Interviewer: One residue stands out on this target, a bacterial transcription regulator of the MarR family: a tyrosine near the end of a helix, its ring offered to whatever docks there. Here are the two chains we begin with.
Target: MKTLKPQDILILLKLITYKDATFVIKNISSALKISQSEISESLERCKNSGLIDSTKKKVMRLALEELLVHGIKYVFPVTPGERVRGVPTAHSVSPMKELIVYNNDDIFVWPHPKGTVRGSAITPLYRTVPEVVQSDEELHQLLAIVDCIRLGKRREVELATEELKKRLAYE
Starting binder, a 69-residue minibinder: QAIEEFKEVLYNMVKRFKKSKGGSKEEKENFLRFLKIFIKQFAKSEKLSKAEVKELERFYKKLKALVLQ

Predicted complex (target, then binder):
Amino acid sequence: MKTLKPQDILILLKLITYKDATFVIKNISSALKISQSEISESLERCKNSGLIDSTKKKVMRLALEELLVHGIKYVFPVTPGERVRGVPTAHSVSPMKELIVYNNDDIFVWPHPKGTVRGSAITPLYRTVPEVVQSDEELHQLLAIVDCIRLGKRREVELATEELKKRLAYE
Amino acid sequence: QAIEEFKEVLYNMVKRFKKSKGGSKEEKENFLRFLKIFIKQFAKSEKLSKAEVKELERFYKKLKALVLQ
């Protein structure tokens, strides 16, 4: 039984951004810049991990919430890296930016050569994240919420968890 | 120590699942697959011994009984 890959989380969060239960693998592939073959393999892993149903159309939102809120530190931990240019994440982007009182030195980014913000590096869940979120605000916000939880600061995790629950409870 | 903390995390996941009234056969089966993968990920990350893995496997059986109850 294969373990999860970081892109599995990215793909599941993209599925959450679709309001109906219907999606086409080709559109996900284009949106995330991930091959259709790799999307198909990811959906199979998600099914075998209990994160999507047998039809591969319905995200198991309770299990996803448990993974992201209570499990992410064991699956995809993060330690902030050196200060670099990149695309903001965590509490450096809405909605967390408006909810957190933070020090000016606490800026987090996904590294990207064309990014306009300098901050501590956060490894993105997949290499295409800094690029693809620039045209997908909802996905950008979801990934930033998850990065707040990955960083593990108690108050920020509490606030990010509340926001995540709202977004996962949409259905 | 780490194992006992992790067991508490797993138990609380089961408690929340039962509270959500997630009760269809498919939902229970999916949740059990999730728990199994999560335990496997933890065992790999913490480089658990064979004895420690067996301990978590026994605990999983207890959790499975609670989920299916």
């Amino acid at each position: 039984m294969k373990t999860l890959k970081p892109q599995d989380i990215l793909i599941l969060l993209k599925l959450i951004t679709y309001k109906d239960a219907t999606f086409v693998i080709k559109n996900i592939s284009s949106a995330l810049k991930i091959s259709q073959s790799e999307i198909s393999e990811s959906l199979e892993r998600c099914k075998n991990s209990g994160l999507i149903d047998s039809t591969k159309k319905k995200v198991m939102r309770l299990a996803l919430e448990e993974l992201l809120v209570h499990g992410i530190k064991y699956v995809f931990p993060v330690t902030p890296g050196e200060r670099v240019r990149g695309v903001p994440t965590a509490h450096s982007v809405s909605p967390m930016k408006e909810l957190i009182v933070y020090n000016n030195d606490d800026i987090f980014v996904w590294p990207h050569p064309k990014g306009t913000v300098r901050g501590s590096a956060i490894t993105p869940l997949y290499r295409t994240v800094p690029e693809v979120v620039q045209s997908d605000e909802e996905l950008h916000q979801l990934l930033a919420i998850v990065d707040c939880i990955r960083l593990g600061k108690r108050r920020e995790v509490e606030l990010a968890t509340e926001e995540l629950k709202k977004r996962l409870a949409y259905e | 120590q780490a194992i006992e903390e992790f067991k508490e995390v797993l138990y609380n996941m089961v408690k929340r699942f039962k509270k959500s009234k997630g009760g269809s056969k498919e939902e229970k089966e999916n949740f059990l697959r999730f728990l199994k993968i999560f335990i496997k990920q933890f065992a790999k990350s913490e480089k658990l011994s064979k004895a420690e893995v067996k301990e978590l496997e026994r605990f999983y059986k207890k959790l499975k009984a609670l989920v299916l109850q």
What does the binder do around that tyrosine?

Designer: That is the target's Y74, and in the starting model the binder's F6, F38 and F42 all rest against it. Further along, the binder's F34 sits among the target's L51, A63, E66 and L67, while its R16 forms a salt bridge with the target's E66. Keep in mind that all of this is computed, not measured: the structures are models, and each mutation's effect is inferred from how a structure prediction model rates the interface.

Interviewer: Begin with M13L plus F34Y. What is the net effect on binding?

Designer: In the parent sequence, M13 on helix 1 lies against the target's E66 and H70. F34 on helix 2 fills the pocket I just described, and its backbone hydrogen-bonds with the backbone of S49. The prediction is a large net loss in binding, so the parent stays. The model no longer places this candidate reliably, so there are no new contacts to read. One possible reason is that tyrosine brings a polar hydroxyl into a mostly greasy pocket, but M13L could share the blame.

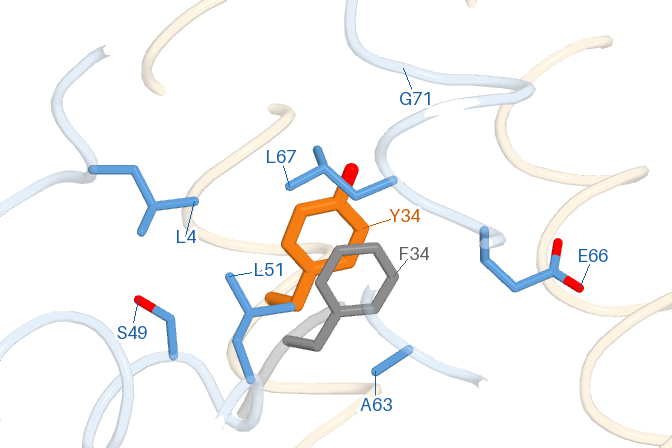
Close-up of F34Y, with the old side chain in gray, the new one in orange and target residues including L51, A63, E66 and L67 in blue. Only one of the repeated predictions is pictured each time, with dashes for its possible hydrogen bonds; the text follows the consensus of the predictions, so the two can differ.

Interviewer: Next, F6L with N30K. Is predicted binding worse or better?

Designer: F6, on helix 1, lies on the target's Y74; N30, on helix 2, touches G50 and M60. Worse, by a wide margin in the prediction, and the parent is kept. Again the model settles on no dependable placement. Leucine is greasy but has no aromatic ring to set against Y74, which may matter; the pair can't be separated.

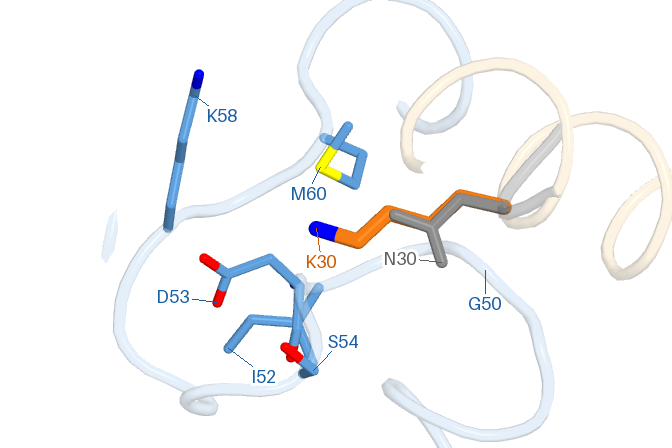
Close-up of N30K, laid onto the parent's pose, with the target's G50, D53 and M60 among the residues drawn.

Interviewer: Then three together: N30F, R33Y and F42D. What's the predicted outcome?

Designer: N30 has its contacts with G50 and M60, R33 rests on the target's N48, and F42 on Y74. A large reduction in predicted binding; the parent is unchanged. The candidate has no trustworthy pose. F42D swaps a greasy ring for a negative charge beside Y74, a plausible cost, though any of the three could be responsible.

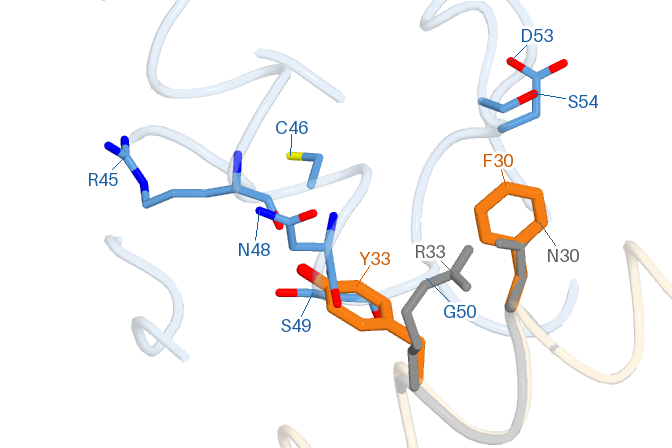
Close-up of N30F and R33Y, laid onto the parent's pose, with the target's N48, S49, G50 and D53 among the residues drawn.

Interviewer: What about E26T and E27I? Does that make the binder stickier?

Designer: Both sit early in helix 2. E26 is uncomfortably close to the target's D53, like charge facing like, and E27 only grazes M60. No, it is predicted to be far less sticky, and the parent holds. The modelled pose is unreliable, and the old contacts don't explain the drop: removing a repulsion should, if anything, help.

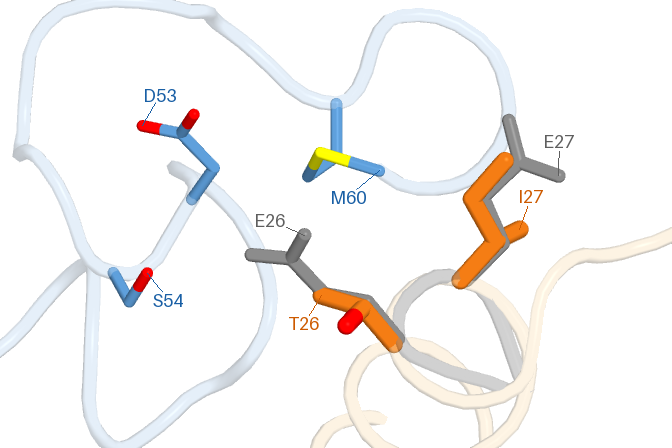
Close-up of E26T and E27I, laid onto the parent's pose, with the target's D53, S54 and M60 drawn.

Interviewer: Now Y11K, K40G and S45T. What is the net effect?

Designer: Y11 has no steady contact with the target. K40 hydrogen-bonds to the backbone of M1 and lies on T3, while S45 makes slight contact with Y74. The prediction is a net gain in binding, and this candidate becomes the parent sequence. G40 keeps only faint contact with M1, K2 and T3, but T45 hydrogen-bonds to the backbone of V75 and rests on V75 and P77. Elsewhere, the binder's E5 now hydrogen-bonds to Y74. Threonine's extra methyl probably helps at V75 and P77, but the gain belongs to the trio.

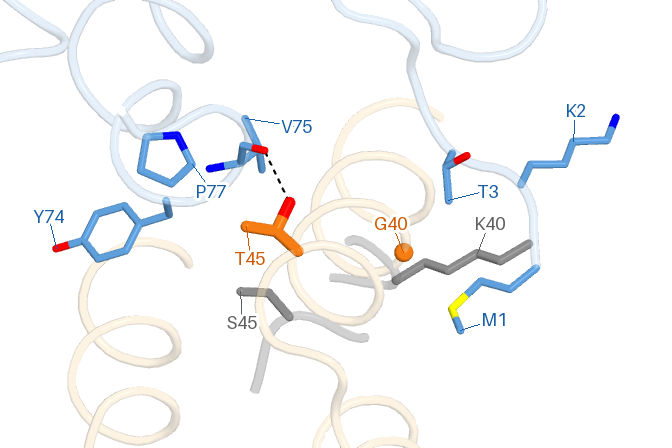
Close-up of S45T and K40G, with the target's M1, K2, T3, Y74, V75 and P77 drawn.

Interviewer: On that new parent, E5D, F38Y and A43V. Better or worse?

Designer: E5 holds its hydrogen bond to Y74, F38 nestles against the target's L67, G71 and V75, and A43 touches M1. Worse, and far worse, by prediction; the parent stays. No pose can be relied on. F38Y puts a hydroxyl near greasy L67 and V75, which may hurt, but three changes are tangled here.

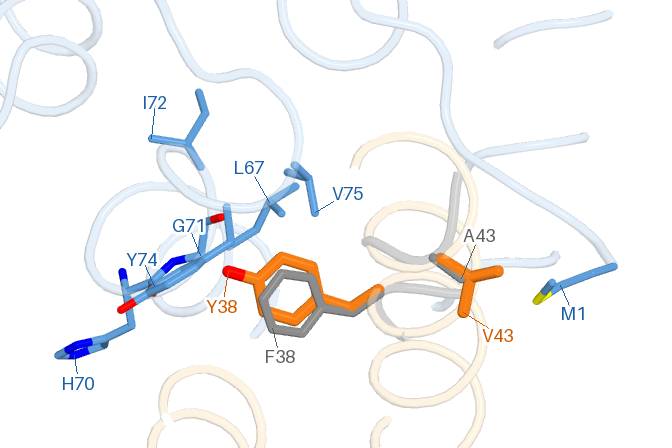
Close-up of F38Y and A43V, laid onto the parent's pose, with the target's M1, L67, G71 and V75 among the residues drawn.

Interviewer: And A2L with S20R? What's the outcome?

Designer: Neither old residue, A2 at the start of helix 1 or S20 in the loop after it, has steady contact with the target. An improvement is predicted, so this pair is carried forward. L2 now lies against Y74, and R20 rests on L62. Both are longer side chains that reach the target, which probably explains the gain, though not how it divides.

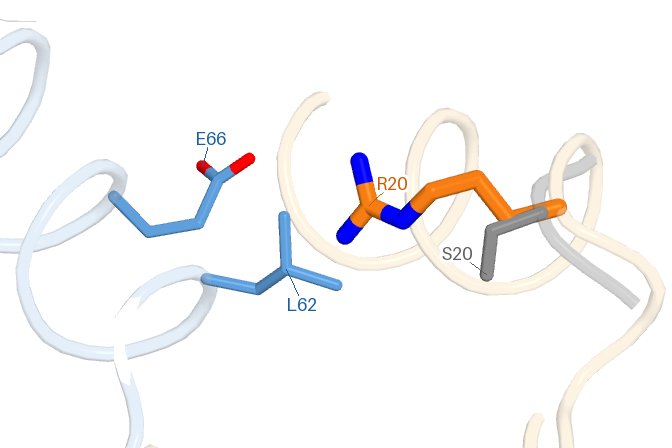
Close-up of S20R, with the target's L62 and E66 drawn.

Interviewer: Next, R16Y and E57L. Stickier?

Designer: R16 has its salt bridge with the target's E66, plus a hydrogen bond to H70; E57, on helix 3, touches M1. No, much less sticky in the prediction, and the parent remains. The pose is not dependable. Tyrosine has no positive charge to pair with E66, a likely part of the loss.

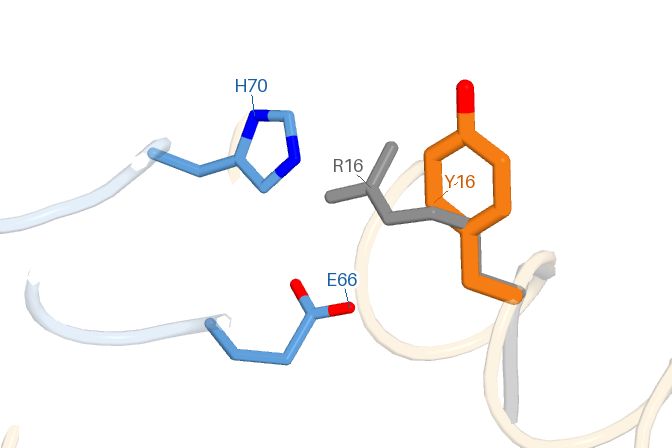
Close-up of R16Y, laid onto the parent's pose, with the target's E66 and H70 drawn.

Interviewer: I37W and I39L: what is the net effect?

Designer: I37 sits against K2, L4 and S49 of the target, and I39 against M1. A large net loss in predicted binding; the parent stands. W37 touches L4, S49 and L67, while L39 loses steady contact. The binder's L2 and E5 also come away from Y74. Tryptophan's bulk may be pushing the binder out of place.

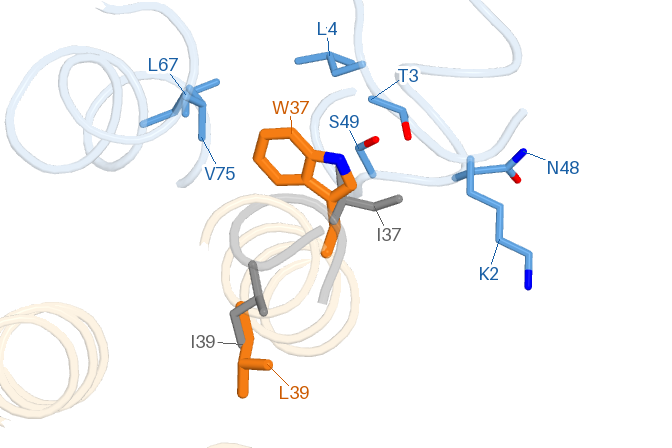
Close-up of I37W and I39L, with the target's K2, L4, S49 and L67 among the residues drawn.

Interviewer: R16 again, this time R16I with F42Y. Worse or better?

Designer: R16 still pairs with E66, and F42 lies on Y74. Far worse, the model predicts, so the parent is retained. The binder docks differently, and neither new residue keeps steady contact. Isoleucine, like tyrosine before it, can't supply the charge E66 calls for, though F42Y may contribute.

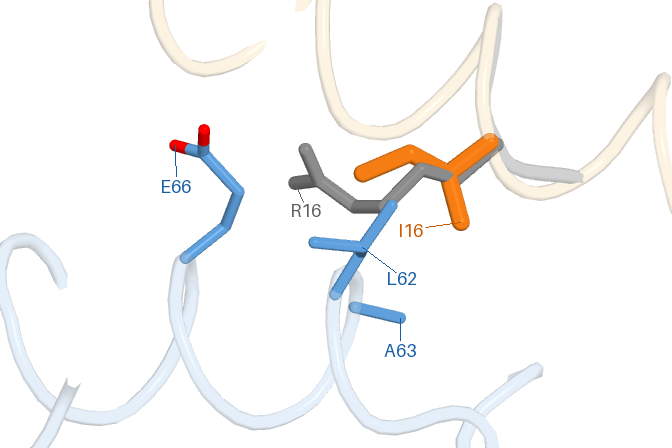
Close-up of R16I, with the old binder laid onto the new pose and the target's L62, A63 and E66 drawn.

Interviewer: What's the outcome of M13I and N30D?

Designer: M13 touches the target's E66 and H70; N30 now has only light contact with S49, G50 and M60. A large reduction is predicted, and the parent is kept. The pose can't be trusted. Both replacements tried at M13 are greasy, so greasiness alone may not be enough there, but each came with a partner.

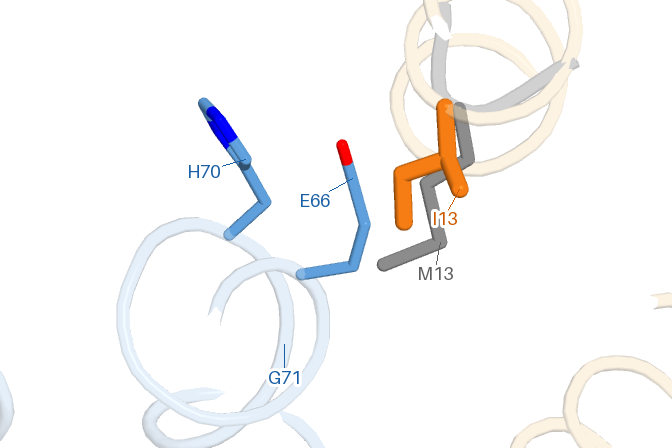
Close-up of M13I, laid onto the parent's pose, with the target's E66, H70 and G71 drawn.

Interviewer: E5Q and N30F, then. Does the binder get stickier?

Designer: E5 hydrogen-bonds to Y74, and N30 is as before. No, it is predicted to be far less sticky; the parent stays. Q5 just grazes Y74, while F30 gains contact with G50, D53 and M60. More contact at position 30 without better binding: the contacts alone don't explain it.

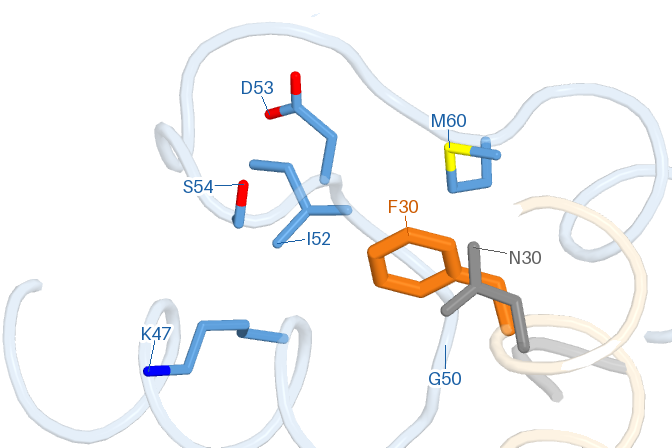
Close-up of N30F, with the target's G50, D53 and M60 among the residues drawn.

Interviewer: F38L with Q41T. Net effect?

Designer: F38 lies on L67, G71 and V75; Q41 hydrogen-bonds to the backbone of L4 and rests on V75 and F76. A net gain in predicted binding, and this becomes the parent sequence. L38 touches L67 and V75 only lightly, T41 keeps all of Q41's contacts, and the binder's R33 now reaches S49. The contacts don't clearly account for the gain.

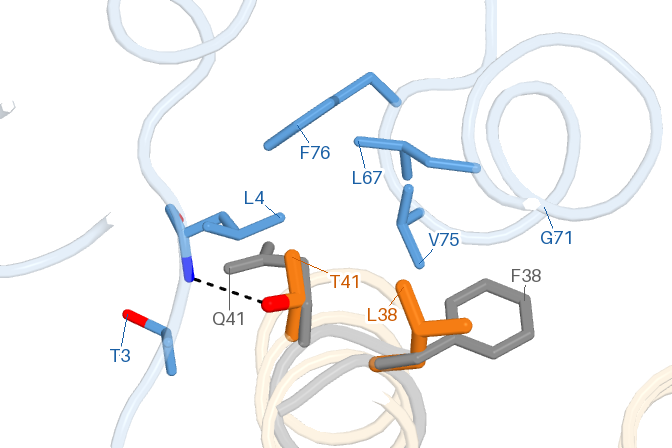
Close-up of Q41T and F38L, with the target's L4, L67, V75 and F76 among the residues drawn.

Interviewer: E5R and I37A: better or worse?

Designer: E5 has its hydrogen bond to Y74, and I37 touches K2, T3, L4 and S49. Neither; predicted binding is about unchanged, and the parent stays. R5 still lies on Y74, A37 keeps only S49, and N30 gains a hydrogen bond to the backbone of G50. That gain may offset what alanine gives up.

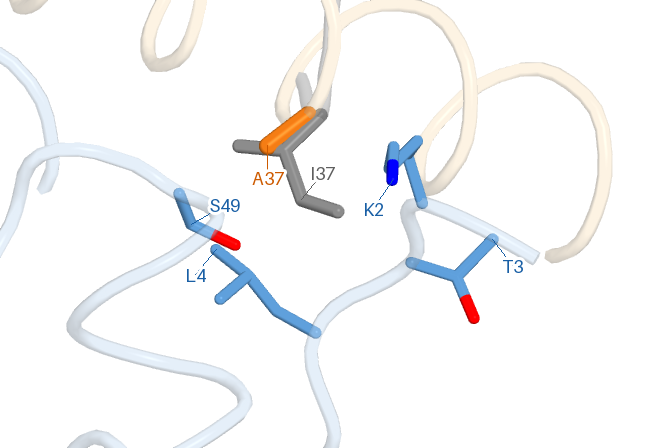
Close-up of I37A, with the target's K2, T3, L4 and S49 drawn.

Interviewer: K25E and E46H?

Designer: K25 has no steady target contact, and E46 only skims Y74. No meaningful shift is predicted, so the parent is kept. H46 hydrogen-bonds to the backbone of Y74, but E57 loses its touch on M1, which may cancel the benefit.

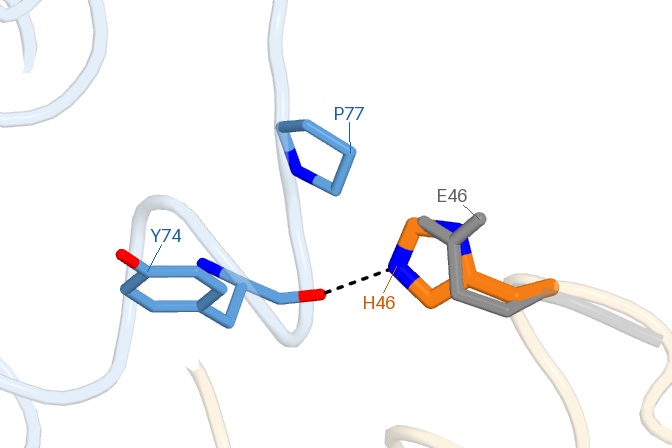
Close-up of E46H, with the target's Y74 and P77 drawn.

Interviewer: And E5R with F31Q and K36E. Stickier?

Designer: E5 is as before, F31 has no steady contact, and K36 barely reaches the target's K2. About equally sticky, by prediction, and the parent stands. R5 stays on Y74 without the hydrogen bond, and the other two positions look much as they did. Changes at the edge of the contact area may simply matter little.

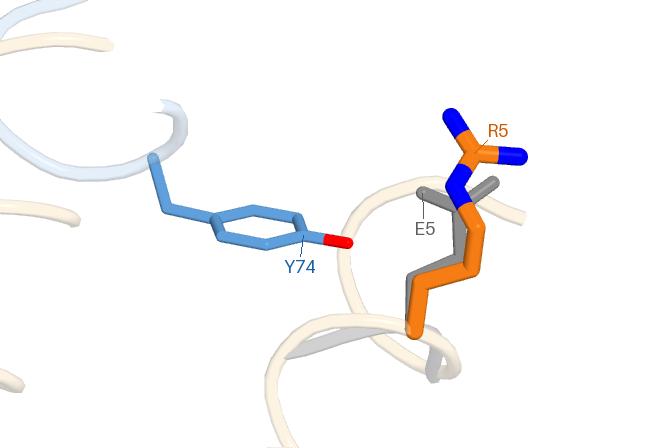
Close-up of E5R, with the target's Y74 drawn.

Interviewer: So which sequence stands as the best?

Designer: The parent that came out of F38L and Q41T, predicted to bind far better than the start. Whether it really binds is unknown.
Best design: QLIEEFKEVLKNMVKRFKKRKGGSKEEKENFLRFLKILIGTFAKTEKLSKAEVKELERFYKKLKALVLQ

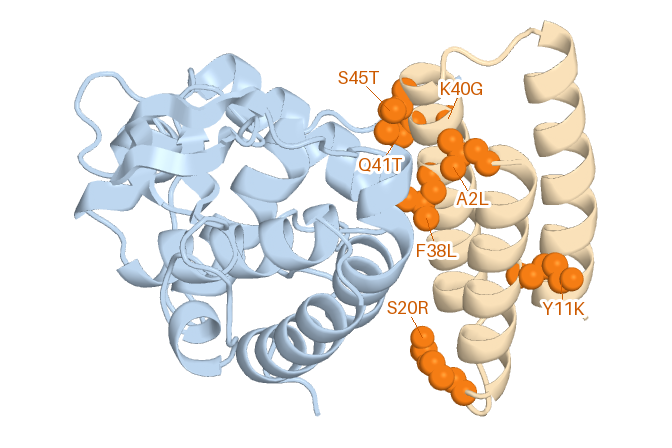
The whole final complex, with the target in pale blue, the binder in pale orange and the side chains that differ from the start as orange spheres.

Interviewer: What does this target want from a binder?

Designer: The predictions favor greasy side chains around the target's Y74, supplied by the binder's L2, F6 and F42, and a phenylalanine at 34 among L51, A63 and L67. They favor arginine at 16, opposite E66: both uncharged replacements sat in candidates that fell badly. Methionine at 13 looks worth keeping, with the same doubt about partners. At 41 and 45, small threonines suit the backbone of L4 and V75.

Some positions are looser. Position 38 accepts leucine alongside Q41T, whereas tyrosine appeared only in a losing trio. Position 37 seems to tolerate alanine, but tryptophan came with a large loss. Position 5 takes arginine in two neutral combinations, so its hydrogen bond to Y74 may not be essential.

What to avoid, on these predictions, is a charge at 42, extra bulk at 37, and casual changes at N30: lysine, phenylalanine and aspartate all appeared in candidates that did far worse, though never alone.